# Minibinder variants against an Entotheonella DinB-like protein

The target was a DinB-like domain-containing protein from Entotheonella, possibly a single domain of it.

Target sequence: MVQPEAFLVMVNNALDGMLRILEELGDDRVNQRPDLPEANSPYIIMAHCVGLTHYWIGRVCAGRPYARDRDGEFRAHGSLAEMQQAVRDLQGHLAEDIKQVKIDQPAAGELDGRHQDLHHLKQGDFLMRCFKELAQHHGHMDITRDILQRG

The site was mostly helical, running from a hydrophobic patch around Phe7, Met10, Met128 and Phe131 past Lys132 and Gln136 to His138, His140 and Ile143.

Starting minibinder, 91 residues: SEELFRRRAEEVLSALVEKKDSLSNLEIIYEIWKFFGQYYGELAIEVFKEIVEEMKEYGFDPELVEFLESTAEDIVDDENEFLSLVIIEER

The predicted pose of the binder on its target:
């Protein structure tokens, strides 16, 4: 179904789109959490997306070393400029990562313990999992932005 | 409300129908998954399945439709569980 290069275009578009939401909100609001149980700030959502993309595409598919601090993603706080740089850095890595992807091969890097039941899946499956995560979190960020702008 | 959610889902489908000849399968999948990422629970799964069934009538790629059908139960169950607590009623 997916060619890695076409997939990379979509991933970069997703990251850019979410970053535009942060830019719309500005430094004043990117770290605000909606007044809802366990809601995450747009900054946290973006940090989580940056981390999961490094993990699925960089580590699992391309074999690039990456030590994921998933818990830290949910505590992320910082400036818009810092996140813009983090996204740009990720995109630079992805340009090289995608060259190493072999969609019909198993994981090239280590899966986290919570994903050990997925060891039988192939790199193409992990790409689509990353794509799904980005799309869903993009939607989460859209509604989070809407709530924050209402008050 | 359920009625607002269903109306918005139909609006997404209508927009995709108008643009389907200029969109790749990945672009279509992304827009659908993004919309349904705003919601959670059995209602989201139910409406997702209804939208995918309607897609069959508009000439979308059968492989695309089959793929979306295969993922319906997973649209709300992933590692984003804690991120998907945003209340549908606020939208």
């Amino acid at each position: 179904m997916v060619q890695p290069e076409a997939f990379l275009v979509m991933v970069n578009n997703a990251l850019d789109g979410m970053l535009r939401i942060l830019e719309e909100l500005g430094d004043d609001r990117v770290n605000q959490r909606p007044d809802l149980p366990e809601a995450n700030s747009p900054y946290i959502i973006m940090a989580h997306c940056v981390g999961l993309t490094h993990y699925w595409i960089g580590r699992v598919c391309a074999g690039r070393p990456y030590a994921r601090d998933r818990d830290g993603e949910f505590r992320a706080h910082g400036s818009l400029a810092e996140m813009q740089q983090a996204v740009r850095d990720l995109q630079g890595h992805l340009a090289e990562d995608i060259k190493q992807v072999k969609i019909d091969q198993p994981a090239a890097g280590e899966l986290d313990g919570r994903h050990q039941d997925l060891h039988h899946l192939k790199q193409g499956d992990f790409l689509m999992r990353c794509f799904k995560e980005l799309a869903q979190h993009h939607g989460h960020m859209d509604i989070t932005r809407d709530i924050l702008q209402r008050g | 409300s359920e009625e607002l959610f269903r109306r918005r889902a139909e609006e997404v489908l209508s927009a995709l129908v108008e643009k389907k000849d200029s969109l790749s399968n990945l672009e279509i999948i992304y827009e659908i998954w993004k919309f349904f990422g705003q919601y959670y629970g059995e209602l989201a799964i139910e409406v997702f399945k209804e939208i995918v069934e309607e897609m069959k009538e508009y000439g979308f790629d059968p492989e695309l439709v089959e793929f979306l059908e295969s993922t319906a139960e997973d649209i709300v169950d992933d590692e984003n569980e804690f991120l998907s607590l945003v209340i549908i009623e606020e939208r």

The binder met this site mainly through helix 2, helped by helices 4 and 5. All structures and binding changes here were computed predictions, not measurements. Each variant was built on and compared with the reference, the best design up to that point.

## Y30Q, L83M, L85K

The Y30Q, L83M, L85K variant was predicted to bind more strongly and became the reference. In helix 2, Tyr30 had reached from target Met10 to a hydrogen bond with His138. The smaller Gln30 covered only Met10 and Phe131, hydrogen-bonding to the Met10 backbone. In helix 5, Leu83 had grazed target His140, whereas flexible Met83 nestled among Ile45, His48, Phe74, His137 and His140. Lys85 only brushed the target. The new packing may have helped, but no edit was tested alone.

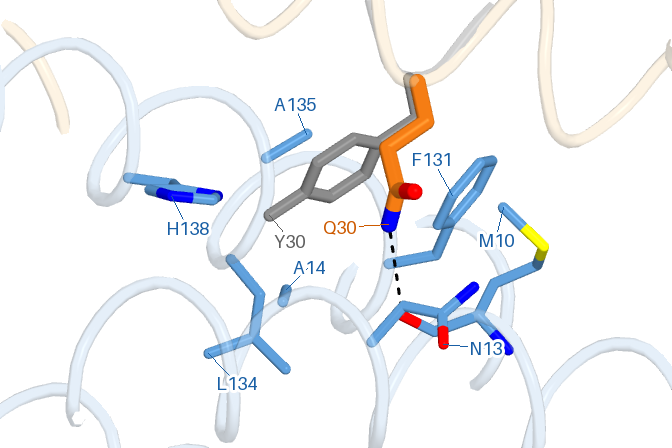
Y30Q, with the old side chain in gray, the new one in orange and target residues, including Met10, Phe131 and His138, in blue. Each close-up shows one of several predicted models, with close polar atoms joined by dashes; the discussion ignores those that don't recur across predictions.

## Q38Y, I75T, V86R

Predictions for Q38Y, I75T and V86R suggested poorer binding, and the edits were dropped. Tyr38 in helix 2 added target His140 to the Gly139 and Ile143 contacts of Gln38, and Thr75 in helix 4 kept a backbone hydrogen bond to target Gln136. In helix 5, Val86 had rested along the target loop from Leu36 to Ala39, which the long, charged Arg86 only skimmed.

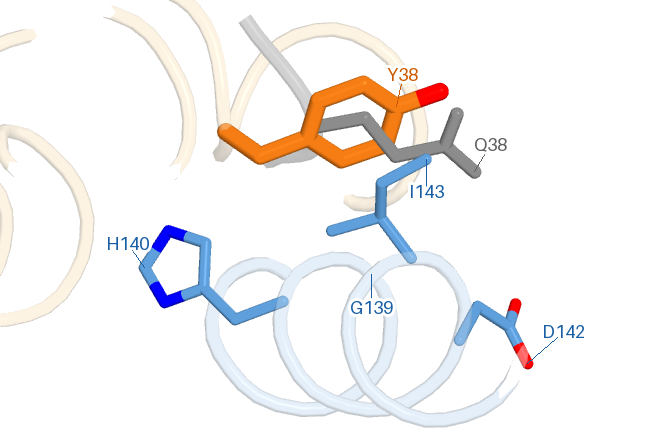
Q38Y beside target Gly139, His140 and Ile143.

## L26Q, Q38R, D77H, N80V

Once L26Q, Q38R, D77H and N80V were introduced, the modelled binder held the target more loosely. Leu26 in helix 2 had lain against target Val2, Ala6, Met10 and Phe131; polar Gln26 kept only Met10 and Phe131, and likely suited this greasy patch less. In the binder's loop, His77 lost a salt bridge to target Lys132, and Val80 a hydrogen bond to Gln136. Arg38 gained a salt bridge to target Asp146, apparently too little to compensate.

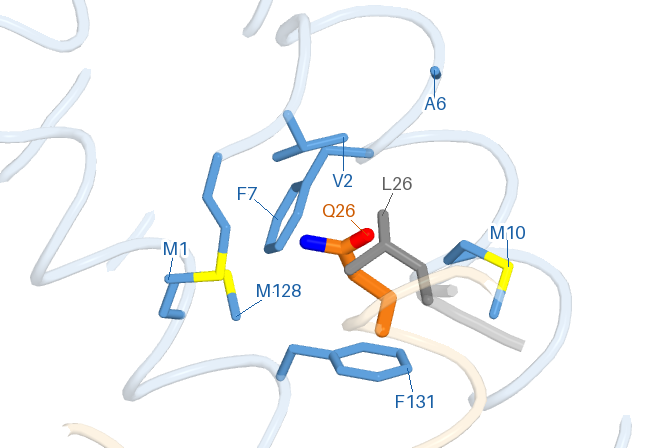
L26Q at target Val2, Ala6, Met10 and Phe131.

## L26M, Q30M, F67Y

With L26M, Q30M and F67Y, the binder was predicted to grip the target about the same, so the reference stayed. Met26 preserved hydrophobic cover, trading target Ala6 for Phe7. Met30 lost the hydrogen bond to target Met10 but still touched Phe131. In helix 4, Tyr67 remained against target Met128 and added a hydrogen bond to its backbone. Gains and losses may have cancelled.

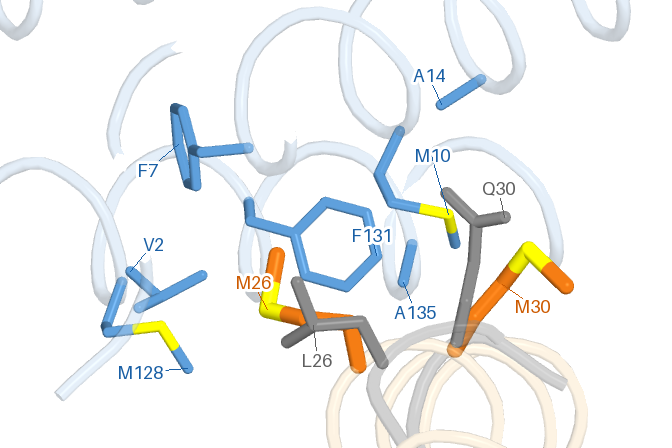
L26M and Q30M near target Phe7, Met10 and Phe131.

## G37R, F67Y, F82N, E90F

Introducing G37R, F67Y, F82N and E90F brought a large decline in predicted binding. Gly37 in helix 2 had sat lightly over target Gln136, Gly139 and His140, while Arg37 reached to Ile143. Tyr67 and Asn82 kept their target partners, Met128 and Phe74, but Phe90 lost the contact Glu90 had made with target Leu36. Binder Gln30 also left Met10. Arginine may have been too bulky where glycine let the helices approach closely.

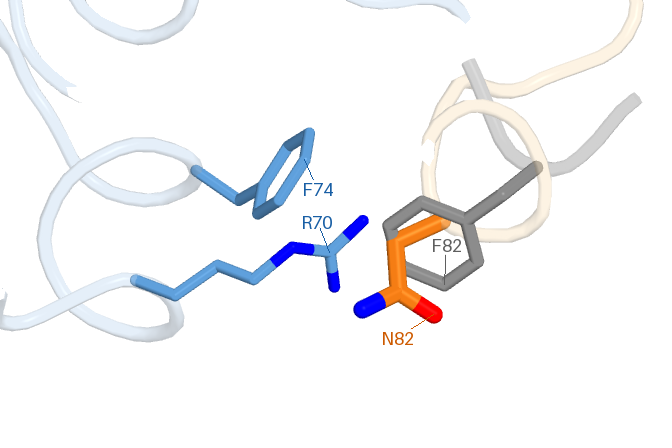
F82N beside target Arg70 and Phe74.

## Q38V, F67E, D74H, E90F

The Q38V, F67E, D74H, E90F variant was expected to bind less strongly. Val38 added a contact with target His140, while Phe90 again let go of Leu36. In helix 4, Glu67 put a charge against hydrophobic target Met128, and His74 lost the backbone hydrogen bond that Asp74 had made to target Lys132. Either helix 4 edit could plausibly have contributed.

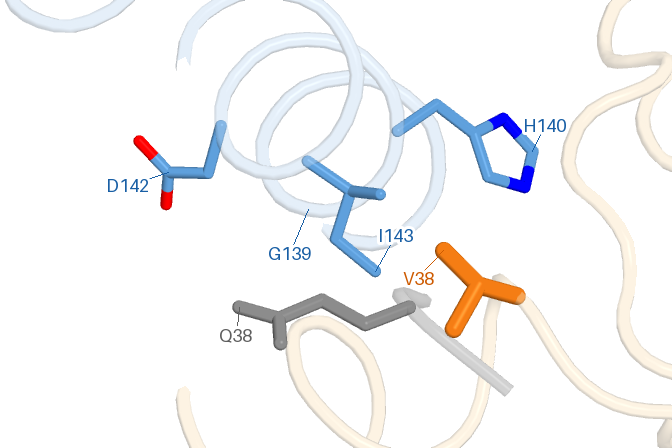
Q38V beside target Gly139, His140 and Ile143.

## L26N, Y40V, R91P

Modelling L26N, Y40V and R91P suggested far poorer binding. Like glutamine before it, Asn26 lost target Val2 and Ala6, and binder Gln30 lost Met10. Binder position 40 made no lasting contact as either residue, and Pro91 gave up only a glancing touch on target Ile143. A short polar side chain on the hydrophobic patch was the likeliest cause, though effects on the binder's fold could not be excluded.

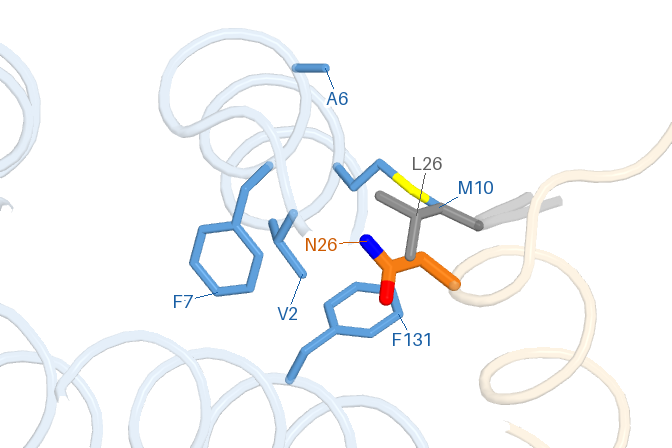
L26N at target Val2, Ala6, Met10 and Phe131.

## I29W, Q30F, F67M, D77W

Once I29W, Q30F, F67M and D77W were in place, the binder was predicted to hold the target much more loosely. In helix 2, Trp29 spread from target Phe131 to Met128 and Lys132, and Phe30 reached Ala14, Ala135 and His138 without glutamine's hydrogen bond. Met67 added target Met1, and Trp77 lost the Lys132 salt bridge. The binder moved, and its Trp33 left target Met128 and Phe131. The adjacent new rings may have crowded the interface.

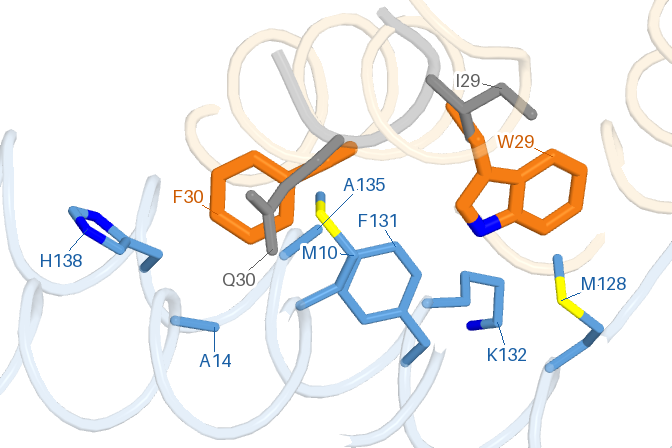
Q30F and I29W near target Met128, Phe131, Lys132 and His138.

## W33H, E63L, M83L

With W33H, E63L and M83L, the computed grip was about the same. Trp33 in helix 2 had covered target Met128, Phe131 and Lys132; the smaller His33 ring lay over Lys132, Ala135 and Gln136. Leu63 scarcely reached target Met1. Leu83 kept only target Ile45 and His140, which hinted that the wider contacts of Met83 were not essential.

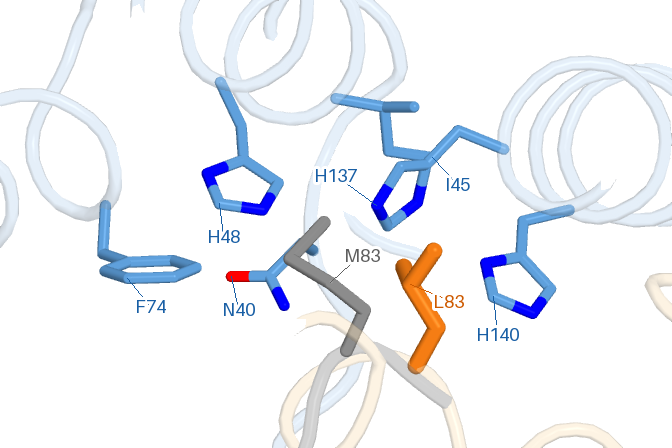
M83L among target Ile45, His48, Phe74, His137 and His140.

## K34R, F67M, I75F, E79K

Introducing K34R, F67M, I75F and E79K gave no real shift in predicted binding. Arg34 in helix 2 kept lysine's salt bridge to target Asp142 and added a hydrogen bond to His138. Met67 stayed on target Met128, while Phe75 lost the backbone bond to Gln136. In the loop, Lys79 gave up a salt bridge to target Arg70 but also removed a negative charge near Glu133, possibly an even trade.

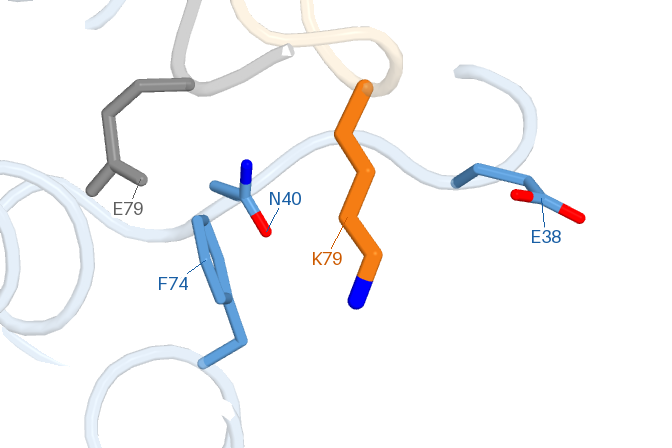
E79K near target Glu38, Asn40 and Phe74, with the old binder overlaid on the new pose.

## Q38R, I75L, F82M, E90Y

The Q38R, I75L, F82M, E90Y variant was predicted to bind about as strongly as the reference. Arg38 again bridged to target Asp146, and Leu75 retained the backbone bond to Gln136. Met82 stayed on target Phe74 and added a backbone hydrogen bond to Asn40, while Tyr90 lost Leu36. The extra polar contacts brought no evident net gain.

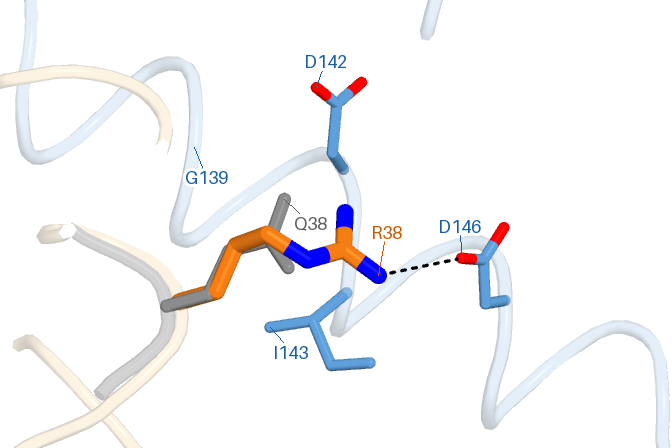
Q38R near target Gly139, Ile143 and Asp146.

## Q38K, N80D, V86G, I87V

Predictions for Q38K, N80D, V86G and I87V suggested better binding, and this variant became the reference. Lys38 kept glutamine's contacts with target Gly139 and Ile143. Asp80 lost the hydrogen bond to target Gln136, Gly86 largely withdrew from the Leu36 to Ala39 loop, and Val87 remained peripheral. The binder settled differently, with its Leu26 gaining target Phe7 and Met128 and its Ile29 gaining Lys132. The edited residues' contacts did not explain the gain, but trimming helix 5 may have let helix 2 seat better.

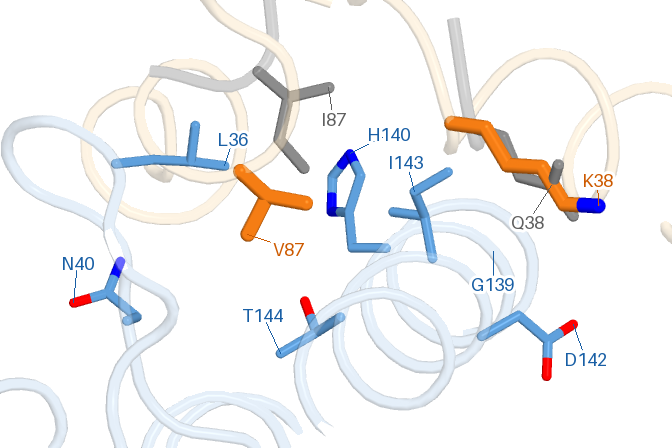
Q38K and I87V near target Asn40, Gly139, His140 and Ile143.

## W33Q, K34M, F67H, S84D

Once W33Q, K34M, F67H and S84D were added, the modelled binder held the target far more loosely. Gln33 touched the same target residues as Trp33, namely Lys132, Ala135 and Gln136, but without a ring. Uncharged Met34 spread from target His138 to Ala135 and Gly139, His67 lost Lys132, and Asp84 met the like-charged target Glu38. The binder shifted, and its Asp74 swapped a salt bridge with target Lys132 for one with Arg129. Weaker packing around Lys132 may have mattered.

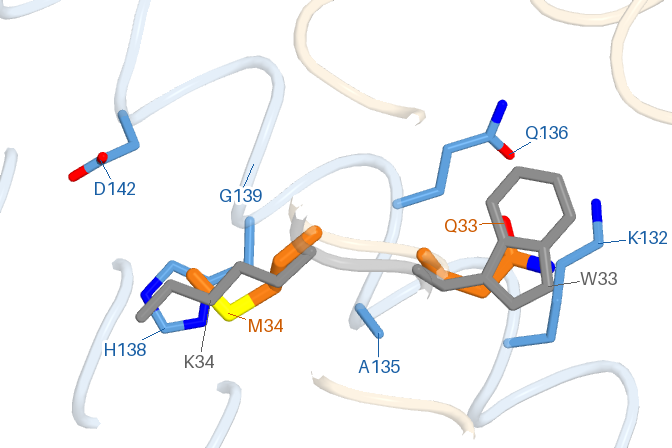
W33Q and K34M along target Lys132, Ala135, Gln136 and His138.

## F82K, S84L, I88S

With F82K, S84L and I88S, the predicted grip was worse. Of these helix 5 residues, only Phe82 had even grazed the target, at Asn40, and none of the replacements made lasting contact. Binder Ile29 lost target Lys132, but the contacts otherwise offered little explanation.

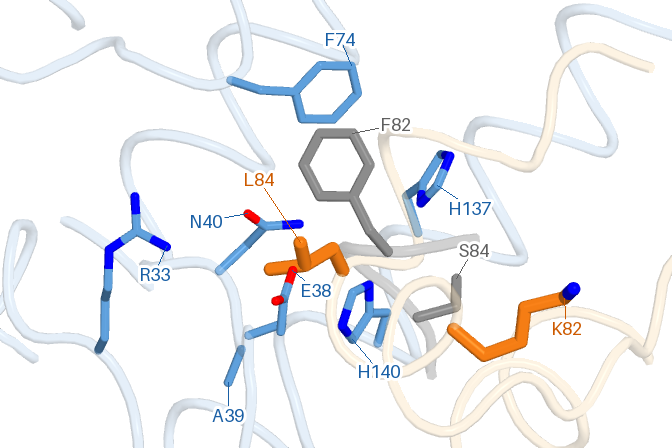
F82K and S84L near target Glu38, Asn40 and Phe74.

## Q30I, K34S, E79D, V87M

Introducing Q30I, K34S, E79D and V87M produced a steep decline in computed binding. Ile30 still touched target Phe131, but Ser34 seemed too short to lie against His138 as lysine had. Asp79 gained a backbone hydrogen bond to target Arg70 and a salt bridge to Arg114, and Met87 reached Leu36. These outlying gains may have been outweighed by the changes in helix 2.

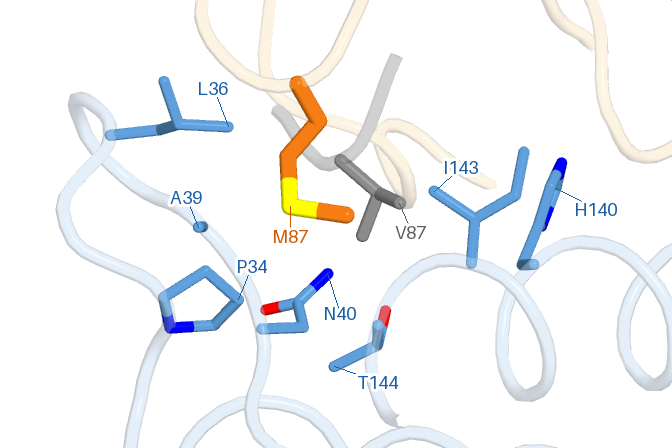
V87M near target Leu36, Asn40 and His140.

## K34S, E79Q, M83A, I88E

The K34S, E79Q, M83A, I88E variant was predicted to bind less strongly. Ser34 again lost target His138, and Gln79 and Glu88 stayed clear of the target. Met83 had no lasting contact in this reference, but as the binder repositioned, Ala83 met target Ala39 and made a backbone hydrogen bond to His140. The repeated decline with K34S pointed toward a long side chain at 34, without isolating that edit.

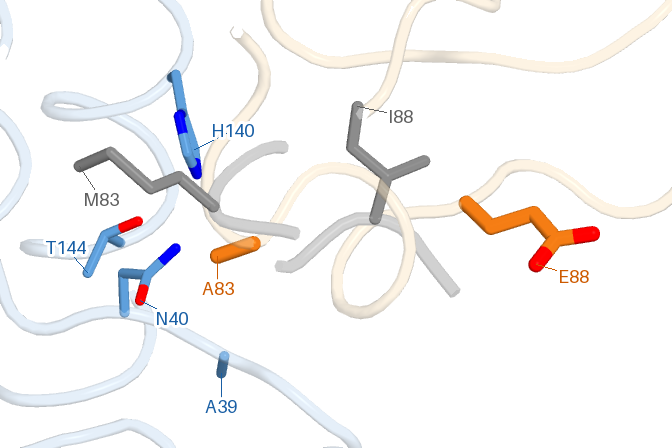
M83A and I88E near target Ala39, Asn40 and His140, with the old binder overlaid on the new pose.

## D74L, S84L, E89L

Modelling D74L, S84L and E89L suggested much poorer binding. Asp74 had lain against target Lys132 and formed a salt bridge with it, despite nearby Glu133; uncharged Leu74 hardly reached the lysine. Leu84 picked up target Ala39, and position 89 stayed out of contact. The binder shifted, with its Trp33 moving from target Ala135 and Gln136 back to Met128 and Phe131. The salt bridge may have anchored the reference's orientation.

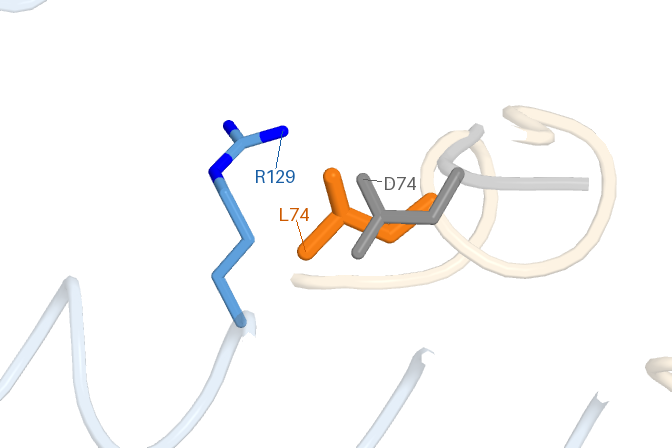
D74L near target Arg129, with the old binder overlaid on the new pose.

## Q30Y, D74Y, M83L

Once Q30Y, D74Y and M83L were made, the binder was expected to hold the target more loosely. The restored Tyr30 spread from target Met10 to His138 and regained its His138 hydrogen bond, while Leu83 only brushed target Glu38. Tyr74 had a backbone hydrogen bond to target Lys132 in place of the salt bridge. The binder moved and its Trp33 slid back much as with D74L, again implicating the missing acid.

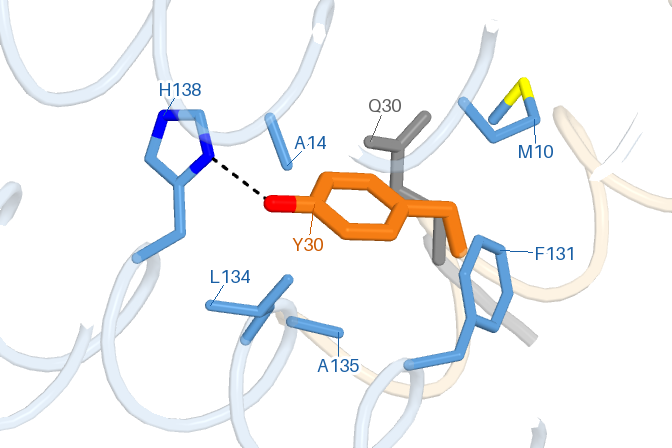
Q30Y among target Met10, Ala14, Phe131 and His138.

## Final design

The best design overall was the Q38K, N80D, V86G, I87V variant, which also carried Y30Q, L83M and L85K. It was predicted to bind far better than the start, with a confidently modelled interface.

Final sequence: SEELFRRRAEEVLSALVEKKDSLSNLEIIQEIWKFFGKYYGELAIEVFKEIVEEMKEYGFDPELVEFLESTAEDIVDDEDEFMSKGVIEER

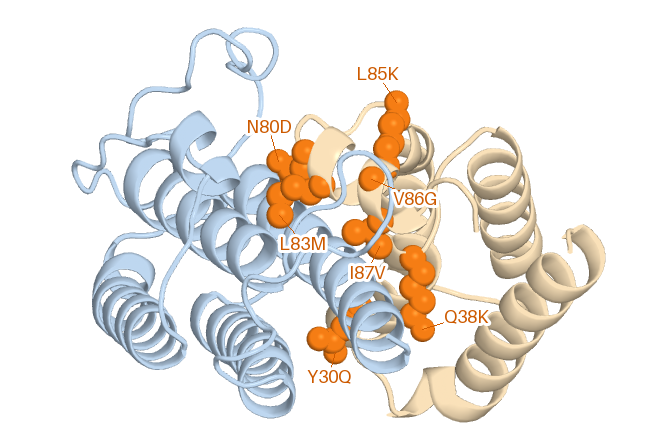
The final complex, with the target in pale blue, the binder in pale orange and side chains that differ from the start as orange spheres.

## What the predictions favored

Helices 2 and 4 carried the final interface, and since edits came in groups, each preference is an inference. The predictions favored a hydrophobic leucine or methionine at binder position 26, over target Phe7, Met10 and Phe131. They favored Ile29 and Gln30 against target Phe131, and a ring at 33 over target Lys132, Ala135 and Gln136. A long, basic side chain suited position 34 beside target His138. Gly37 made a backbone hydrogen bond to target His140, and Lys38 lay over Gly139 and Ile143.

In helix 4, the predictions favored Asp74 paired with target Lys132, flanked by binder Thr71 and Phe67. Position 67, against target Met128, also tolerated tyrosine or methionine in some combinations.

The choices to avoid were polar residues at 26, added bulk at 29 and 37, aromatic rings at 30, serine at 34 and loss of the acid at 74. Extra contacts from helix 5 and the loop before it did not reliably improve predicted binding.